# Designing an antibody against ribosomal protein bS6

How does an antibody hold a surface where greasy and charged side chains lie side by side? This site on bacterial small ribosomal subunit protein bS6 spans several strands and a loop, with hydrophobic residues interspersed among arginines and other polar groups. Covering nonpolar surface is generally favorable, but polar groups that lose their water need new partners.

The target sequence: MKDFYYETMYILRADLTEEQVEQAIAKYQTLLTEAGAEVQDTQHRGKRRLAYLINKQREGIYVQINYTGDGSQIAPLERALRLSEEVLRFLTVKQEVRPPAPVAVEA

The starting antibody Fv: VH: EVQLVQSGAEVKKPGSSVKVSCKASGGSFSRDAISWVRQAPGQGLEWMGVIVAGSGETNYAQKFQGRVTITADESTSTAYMELSSLRSEDTAVYYCARSDIATFTLYFDYWGQGTLVTVSS VL: NFMLTQPHSVSESPGKTVTISCTRSSGKIENYLVQWYQQRPGSAPTTVIYEDDERPSGVPDRFSGSIDSSSNSASLTISGLKTEDEADYYCQSVESDILVAVFGGGTKLTVL

Structure prediction before any mutation:
């Protein structure tokens, strides 16, 4: 089975409560695990300025999920993100092979 | 910390094509959005297009649509820009420039050294 | 399509302050983030301001950025001018589409 490393970044509406943000994060994590992915990390990157207005919003809450899977998880995740009213933008990037262990920086 | 190193200068005849490379190091190439920006002698900066290395998504400025192709090879961390049907006005320095796509914007925090392409008969 | 218009050139004496304007032709400038780049002769551009008013590490605090909604313009301000500041300066912004960038025409700064 091929291992792929994925990173999905999405922006939530800034007017969500902290509870709503936690619920959204949990929803997408669960969707990924139920589709057979392994979630490696989730980063709540906080409220940040958008590069331009999206749906009259000047800010959004940035979230990043790092996970592994065989690629079949991407379409259902992105469909859920696309259909969600709380999600302003999203993007997924992948590596086709398991990344090697990071090389220590020798100063 | 990201470095972008471009291929060397080229001299081309009108009607031919040129392919310039841009090798990235020191970061995570899959998160790189690599743009190509050119500058004709004595002129300003002109954005040509972009590729998101980890997704393959591209977008091109309308002026170059149909003549420019931007690709990326994740195995070598290298982006390429190919410009076809060259004319003398395509003589310029071609830069690659990097944005972190996780910010969802094109802010060019690292630039390559530039590649001079001269189109002459 | 929108354009970013800059003055072709500006000049000022060492130790003084200069402001370079960048006017957006359509859309409200406060709704789009603006970057500023410095380019010395024979060199690639480098960032001096991003996201309207943020400085990258290593850029002195005498460089500052601002937005003026009433004139629909961004400004790069350089105080305490030094001769090494002599360069071309470009503003850059985006359209509503995330994967599009537009540069201003550039401003040549001369330090007399």
């Amino acid at each position: 089975m091929k291992d792929f490393y994925y990173e999905t970044m999405y922006i939530l509406r800034a007017d969500l409560t902290e509870e709503q943000v936690e619920q959204a994060i949990a929803k997408y994590q669960t969707l990924l695990t139920e589709a057979g992915a392994e979630v490696q990390d989730t980063q709540h990157r906080g409220k940040r300025r958008l590069a331009y207005l999206i749906n009259k919003q000047r800010e959004g809450i940035y979230v990043q999920i790092n996970y592994t899977g065989d690629g079949s998880q991407i379409a259902p995740l992105e469909r859920a993100l696309r259909l969600s009213e709380e999600v302003l933008r999203f993007l997924t990037v992948k590596q086709e092979v398991r990344p090697p262990a990071p090389v220590a920086v020798e100063a | 910390e990201v470095q972008l190193v471009q291929s060397g200068a080229e001299v081309k005849k009108p009607g031919s094509s040129v392919k310039v490379s841009c090798k990235a190091s020191g970061g995570s190439f899959s998160r790189d959005a690599i743009s190509w920006v050119r500058q004709a002698p004595g002129q300003g900066l002109e954005w040509m297009g972009v590729i998101v290395a980890g997704s393959g998504e591209t977008n091109y400025a309308q002026k170059f649509q149909g003549r420019v192709t931007i690709t990326a090879d994740e195995s070598t961390s290298t982006a390429y820009m190919e410009l076809s049907s060259l004319r003398s006005e395509d003589t310029a320095v071609y830069y690659c420039a990097r944005s972190d796509i996780a910010t969802f914007t094109l802010y060019f925090d690292y630039w390559g050294q530039g590649t001079l392409v001269t189109v002459s008969s | 399509n929108f354009m970013l218009t800059q003055p072709h050139s500006v000049s000022e004496s060492p130790g003084k302050t200069v402001t370079i304007s960048c006017t957006r032709s359509s859309g409200k400038i406060e709704n789009y983030l603006v970057q500023w780049y410095q380019q010395r002769p024979g060199s690639a551009p480098t960032t001096v301001i991003y996201e309207d008013d943020e400085r990258p590490s290593g850029v002195p605090d005498r460089f500052s950025g601002s937005i003026d909604s009433s004139s629909n313009s961004a400004s790069l301000t350089i105080s305490g001018l030094k001769t090494e500041d002599e360069a071309d300066y470009y503003c850059q912004s985006v359209e509503s589409d995330i994967l599009v960038a537009v540069f201003g025409g550039g401003t040549k700064l001369t330090v007399l």

All structures and outcomes here come from computation, and none from experiment. Numbering is sequential along each chain. Binder residues are marked VH or VL, and unmarked residues belong to the target.

## 1. VH S28E and VH I101V

In CDR-H1, VH Ser28 grazes the target's Gln95, while VH Ile101 in CDR-H3 rests on Leu91. Is replacing both a predicted gain, a loss or neutral for binding?

A gain, and this becomes the best design so far. VH Glu28 lies against Gln95, VH Val101 touches Met9 as well as Leu91, and VL Glu51 gains a backbone hydrogen bond with Arg49. The smaller valine may settle better on the strands, but neither replacement can be credited from this variant alone.

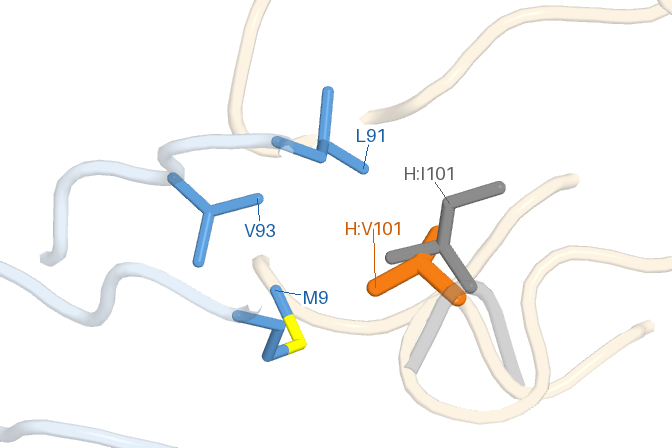
VH I101V beside Met9, Leu91 and Val93, with the old side chain gray, the new one orange and target residues blue. Each close-up shows one of several predicted models, with close polar atoms joined by dashes; some don't hold up in repeat predictions, and the text doesn't count them.

## 2. VL V94L

VL Val94 in CDR-L3 sits against Ala51 in the target's loop. Would leucine strengthen the modelled grip?

No, predicted binding stays roughly where it was, so valine remains. Leucine also meets Ala51, while VL Ser96 loses contact with Tyr52. The extra carbon appears to find nothing new to cover.

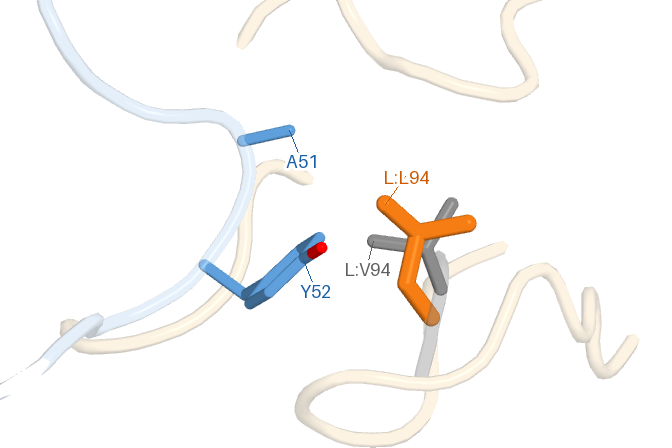
VL V94L with the target's Ala51 and Tyr52.

## 3. VH F104W

VH Phe104 in CDR-H3 nestles among Met9, Ile11, Tyr62, Arg89, Phe90 and Leu91. Claim: tryptophan here makes a better predicted binder than the best design so far. Agree or disagree?

Disagree; it is predicted to bind far worse. Tryptophan keeps most of these neighbors but loses Met9, and VL Ser96 comes away from Tyr52. This largely hydrophobic patch probably fits a phenyl ring too closely to accept the larger indole in the same way.

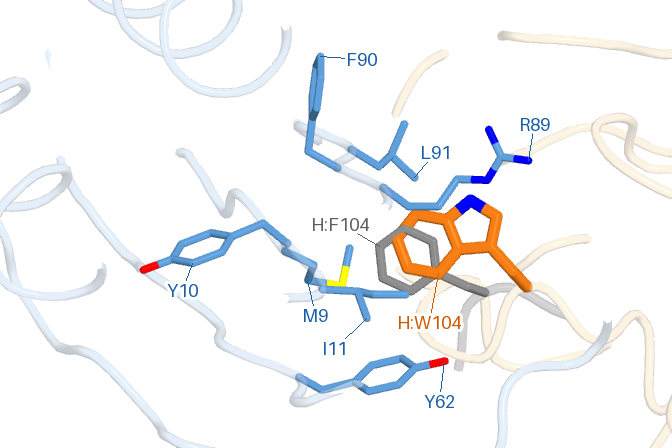
VH F104W among the target's Met9, Ile11, Tyr62, Arg89, Phe90 and Leu91.

## 4. VH R31K

VH Arg31 in CDR-H1 lies against Glu7 and forms a salt bridge with it, close to the like charge of Arg45. Does lysine cost anything in predicted binding?

Yes, the variant is expected to bind more weakly. Lysine retains the contact and salt bridge with Glu7 and even avoids Arg45, so the contacts do not explain the loss. Arginine's broad guanidinium group may simply pair better with the carboxylate.

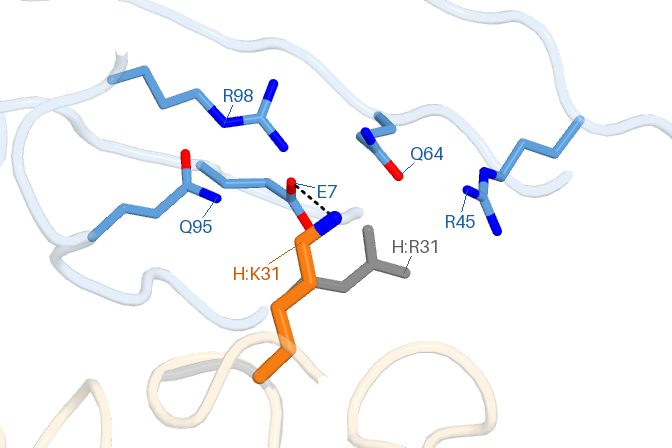
VH R31K near the target's Glu7, Arg45 and Gln64.

## 5. VH T103V

VH Thr103 in CDR-H3 only brushes Arg48 and Tyr62. How does the valine variant stack up against the best design so far?

Behind it in predicted binding. Valine brushes the same residues and VL Asp97 gains a backbone hydrogen bond with Tyr52, but VH Val101 loses Met9. Since the two side chains are similar in shape, a hydroxyl may suit these polar surroundings better than a methyl group.

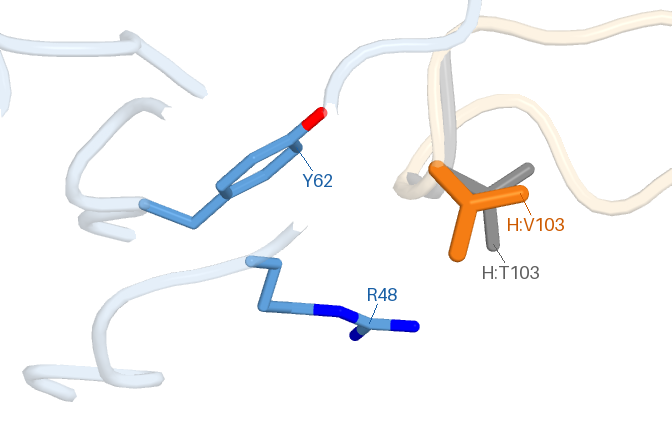
VH T103V with the target's Arg48 and Tyr62.

## 6. VH A102E

The methyl group of VH Ala102 in CDR-H3 rests on Met9. Is glutamate here a gain, a loss or neutral for binding?

A large predicted loss. Glutamate forms salt bridges with Arg45 and Arg48 but gives up Met9. The new pairings probably cannot repay the lost packing and the cost of drawing a charge out of water beside a hydrophobic patch.

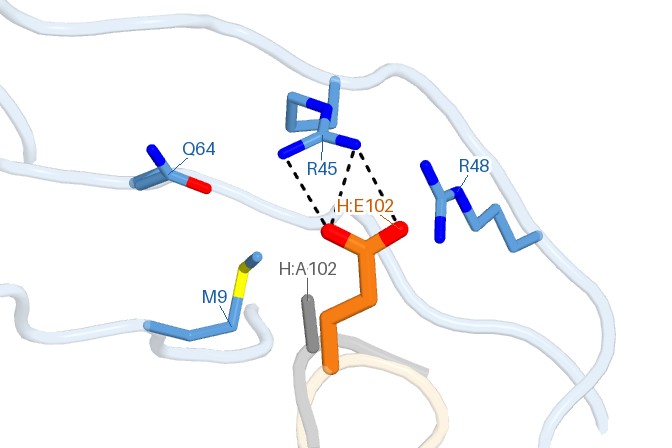
VH A102E near the target's Met9, Arg45, Arg48 and Gln64.

## 7. VH R31N and VL N31Y

VH Arg31 pairs with Glu7. VL Asn31 in CDR-L1 lies against Leu53, shares a backbone-to-backbone hydrogen bond with it, and also hydrogen-bonds to Arg58. Would replacing both strengthen the grip?

No, the predicted grip is far weaker. The model cannot place the binder reliably, so the new contacts are unknown. Disturbing polar anchors on both chains may be responsible, though their shares cannot be separated.

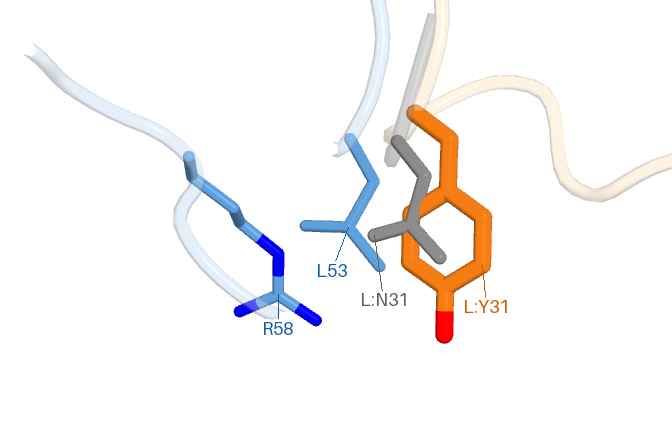
VL N31Y with the target's Leu53 and Arg58.

## 8. VH S30D

VH Ser30 in CDR-H1 skims Val93, Lys94 and Gln95. Claim: the aspartate variant binds better than the best design so far. Agree or disagree?

Disagree; it is computed to bind worse. Aspartate makes firmer contact with Gln95, which does not explain the decline. It forms no salt bridge with Lys94, so it may bring a charge to the interface without compensation.

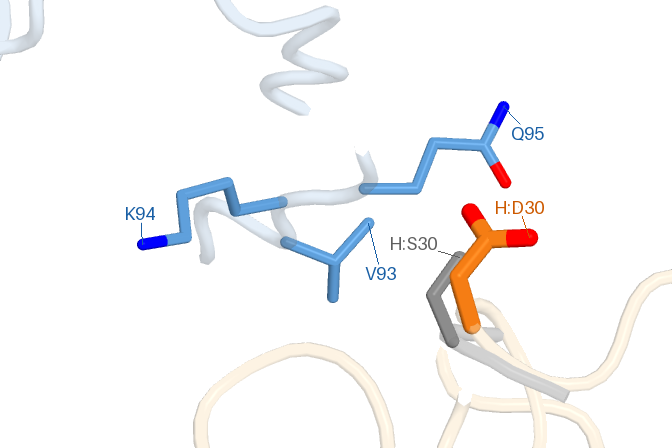
VH S30D beside the target's Val93, Lys94 and Gln95.

## 9. VH T105N

VH Thr105 in CDR-H3 touches Ala51. Does asparagine cost anything in binding?

No, it gains predicted binding and is carried forward. Asparagine still touches Ala51, while VL Val94 picks up Tyr52 and VL Glu30 loses its backbone hydrogen bond with Arg58. The local contact offers no explanation, although the light chain may settle differently on the target's loop.

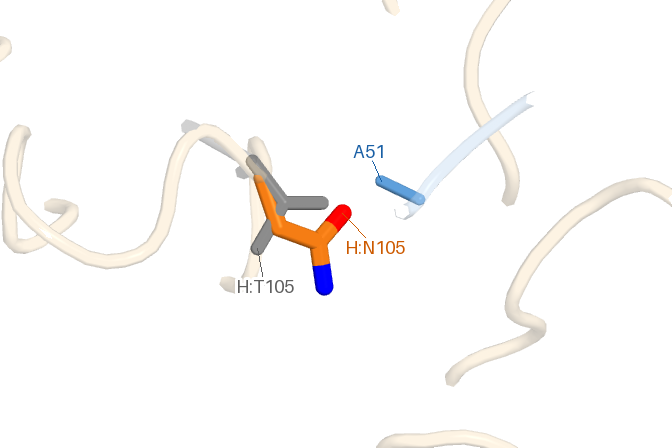
VH T105N with the target's Ala51.

## 10. VH N105M

The newly adopted VH Asn105 sits against Ala51. How does a methionine variant compare with the best design so far?

Roughly level in computed binding, so asparagine stays. Methionine keeps Ala51, and VL Glu30 and VL Asp97 gain backbone hydrogen bonds with Arg58 and Tyr52, respectively. However, VL Val94 loses Tyr52, and VH Glu74 approaches the like-charged Glu96. These shifts may cancel.

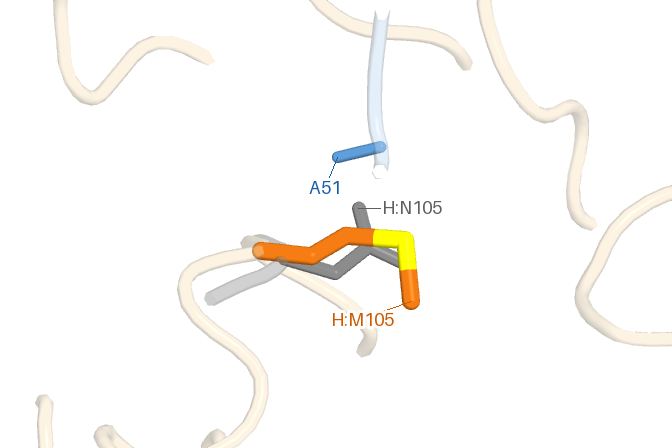
VH N105M beside the target's Ala51.

## 11. VH R31P

VH Arg31 still makes its salt bridge with Glu7. Should proline here be labelled a gain, a loss or neutral?

A loss of predicted binding, and a large one. Proline touches Val93 and abandons Glu7. VH Glu28 also loses Gln95, and VH Gly54 loses its backbone hydrogen bond with Lys94. Besides removing the charge, the rigid ring probably reshapes CDR-H1 and unsettles its neighbors.

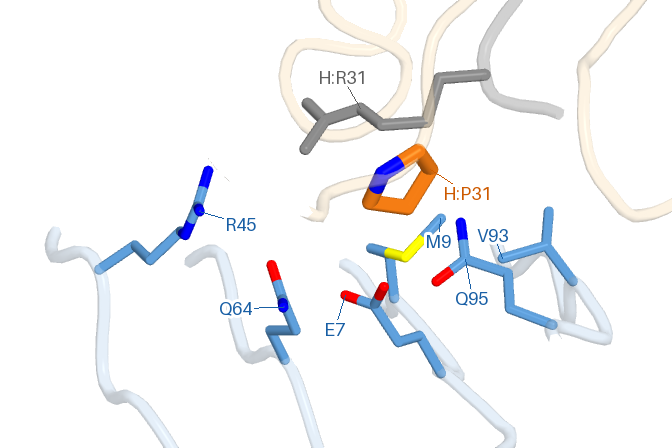
VH R31P near the target's Glu7, Arg45, Val93 and Gln95.

## 12. VH S55N

VH Ser55 in CDR-H2 has only glancing contact with Leu91, Thr92 and Val93. Would asparagine tighten the binder's hold?

Yes, it strengthens predicted binding and joins the best design so far. Asparagine hydrogen-bonds to the backbone of Thr92. Its longer side chain likely spans a gap to this strand that serine cannot.

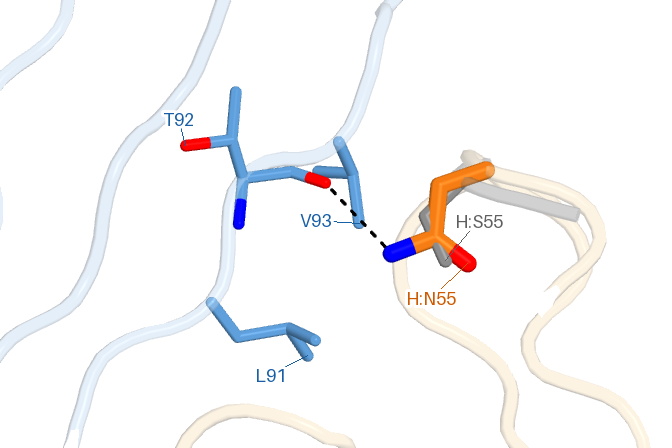
VH S55N alongside the target's Leu91, Thr92 and Val93.

## 13. VH E28S

In the current model, VH Glu28 has no consistent contact with the target. Claim: restoring serine makes a better binder. Agree or disagree?

Disagree; predicted binding is about equal, and glutamate stays. Serine just grazes Gln95. This position seems to matter little, which suggests that VH I101V supplies the gain in the first variant, although the surrounding design now differs.

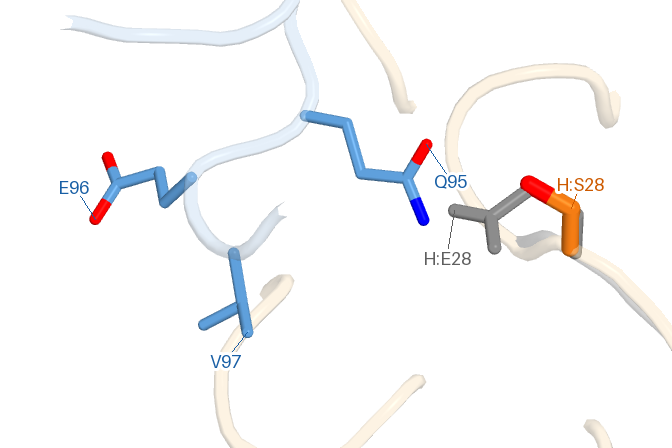
VH E28S near the target's Gln95, Glu96 and Val97.

## 14. VL E95I

VL Glu95 in CDR-L3 lightly touches Tyr52. Does isoleucine cost anything in binding?

No cost; modelled binding holds, but without a gain the replacement is not kept. Isoleucine finds no lasting target contact, while VL Ser96 comes to rest on Tyr52. The side chain probably lies too far out for its chemistry to count.

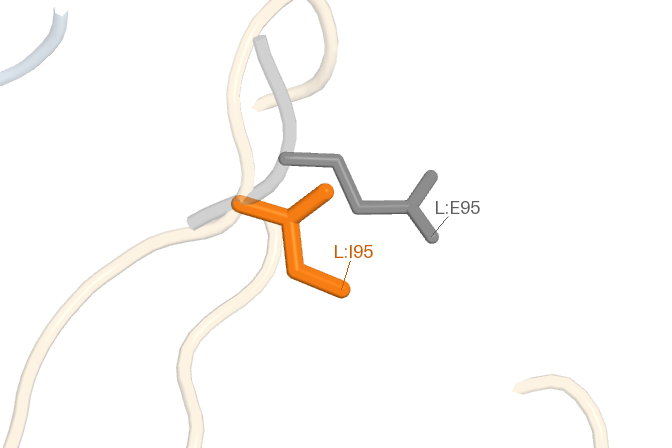
VL E95I, with no target residue close enough to be drawn.

## 15. VH T103Y

VH Thr103 remains at the fringe of Arg48 and Tyr62. Where does the tyrosine variant stand against the best design so far?

Roughly level in predicted binding, so threonine remains. Tyrosine hydrogen-bonds to Arg45 and leans on Arg48, perhaps only offsetting the cost of ordering these long side chains. Unlike valine, it keeps a hydroxyl, consistent with a preference for some polarity here.

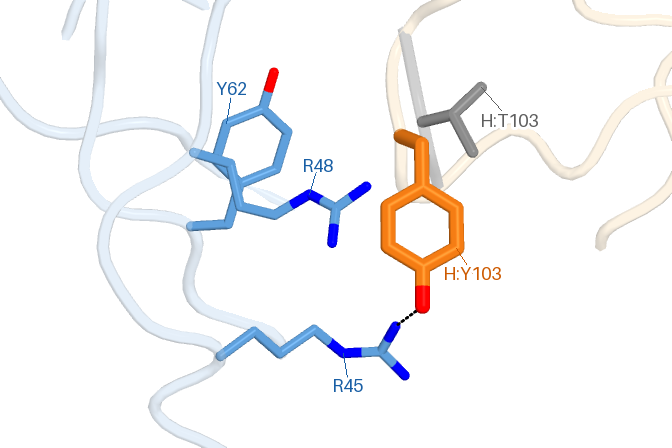
VH T103Y with the target's Arg45, Arg48 and Tyr62.

## 16. VL I98F

VL Ile98 in CDR-L3 touches Tyr52 and Arg89 in the starting design but holds no steady contact in the best design so far. Is phenylalanine a gain, a loss or neutral?

A predicted gain in binding, and it is carried forward. The ring lies against Tyr52 and Arg89, and VL Asp97 gains a hydrogen bond to Tyr52. A flat aromatic face likely suits the tyrosine ring and arginine side chain better than branched isoleucine does.

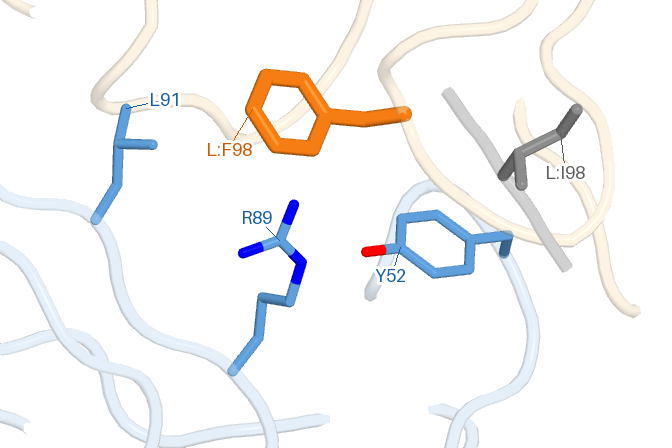
VL I98F near the target's Tyr52, Arg89 and Leu91, with the old binder laid onto the new pose.

## 17. VH F104I and VH N105R

VH Phe104 contacts Met9, Ile11, Tyr62, Arg89, Phe90 and Leu91, and VH Asn105 touches Ala51. Would these replacements together strengthen the grip?

No, they greatly weaken the predicted grip. Isoleucine retains only Met9, Ile11 and Phe90. Arginine keeps Ala51 and hydrogen-bonds to the Arg49 backbone, but sits near the positive Arg48. VH Val101 and VH Ala102 lose Met9 and VL Asp97 loses its bond to Tyr52, although VH Thr103 and VL Glu30 gain backbone hydrogen bonds. Poorer packing and charge repulsion may both contribute; this variant isolates neither.

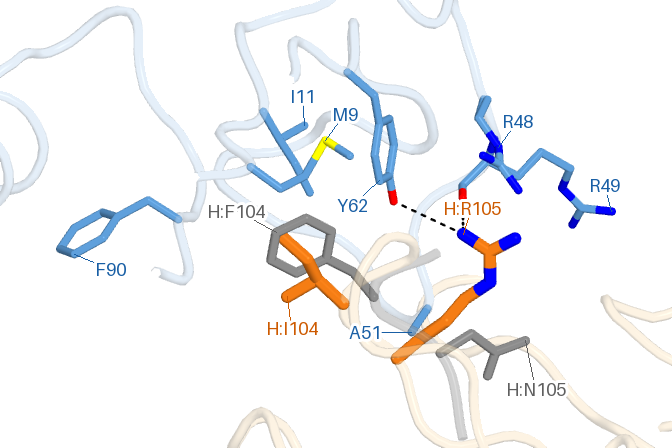
VH F104I and VH N105R among the target's Met9, Ile11, Arg48, Arg49, Ala51, Tyr62 and Phe90.

## What this target wants from a binder

The best design overall is variant 16, which carries VH S28E, S55N, I101V and T105N together with VL I98F. It is predicted to bind far better than the start, and its interface is modelled with confidence.

Its sequence: VH: EVQLVQSGAEVKKPGSSVKVSCKASGGEFSRDAISWVRQAPGQGLEWMGVIVAGNGETNYAQKFQGRVTITADESTSTAYMELSSLRSEDTAVYYCARSDVATFNLYFDYWGQGTLVTVSS VL: NFMLTQPHSVSESPGKTVTISCTRSSGKIENYLVQWYQQRPGSAPTTVIYEDDERPSGVPDRFSGSIDSSSNSASLTISGLKTEDEADYYCQSVESDFLVAVFGGGTKLTVL

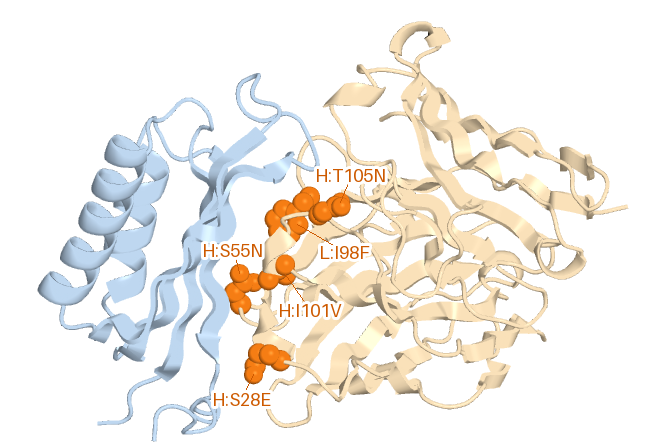
The whole final complex, with the target pale blue, the binder pale orange and side chains that differ from the start as orange spheres.

On the strands, the predictions favor a close hydrophobic fit: phenylalanine at VH 104, alanine at VH 102 and probably valine at VH 101, all meeting Met9. Around that core, they favor arginine at VH 31 for Glu7 and asparagine at VH 55 for the Thr92 backbone, beside the backbone bond from VH Gly54 to Lys94.

On the target's loop, VL Asn31 and VL Leu33 pair with the backbones of Leu53 and Ala51, and VL Tyr32 meets Tyr52. The predictions favor phenylalanine at VL 98 against Tyr52 and Arg89, and asparagine or methionine at VH 105. VL Glu51, VL Asp52 and VL Asp97 form modelled salt bridges with Arg48, Arg49 and Arg89, respectively, though no variant tests them.

The predictions argue against enlarging VH Phe104, replacing VH Arg31 even with lysine, putting valine at VH 103, or adding acidic side chains at VH 30 or VH 102. Despite the target's many arginines, they favor preserving the hydrophobic fit over trading it for new salt bridges.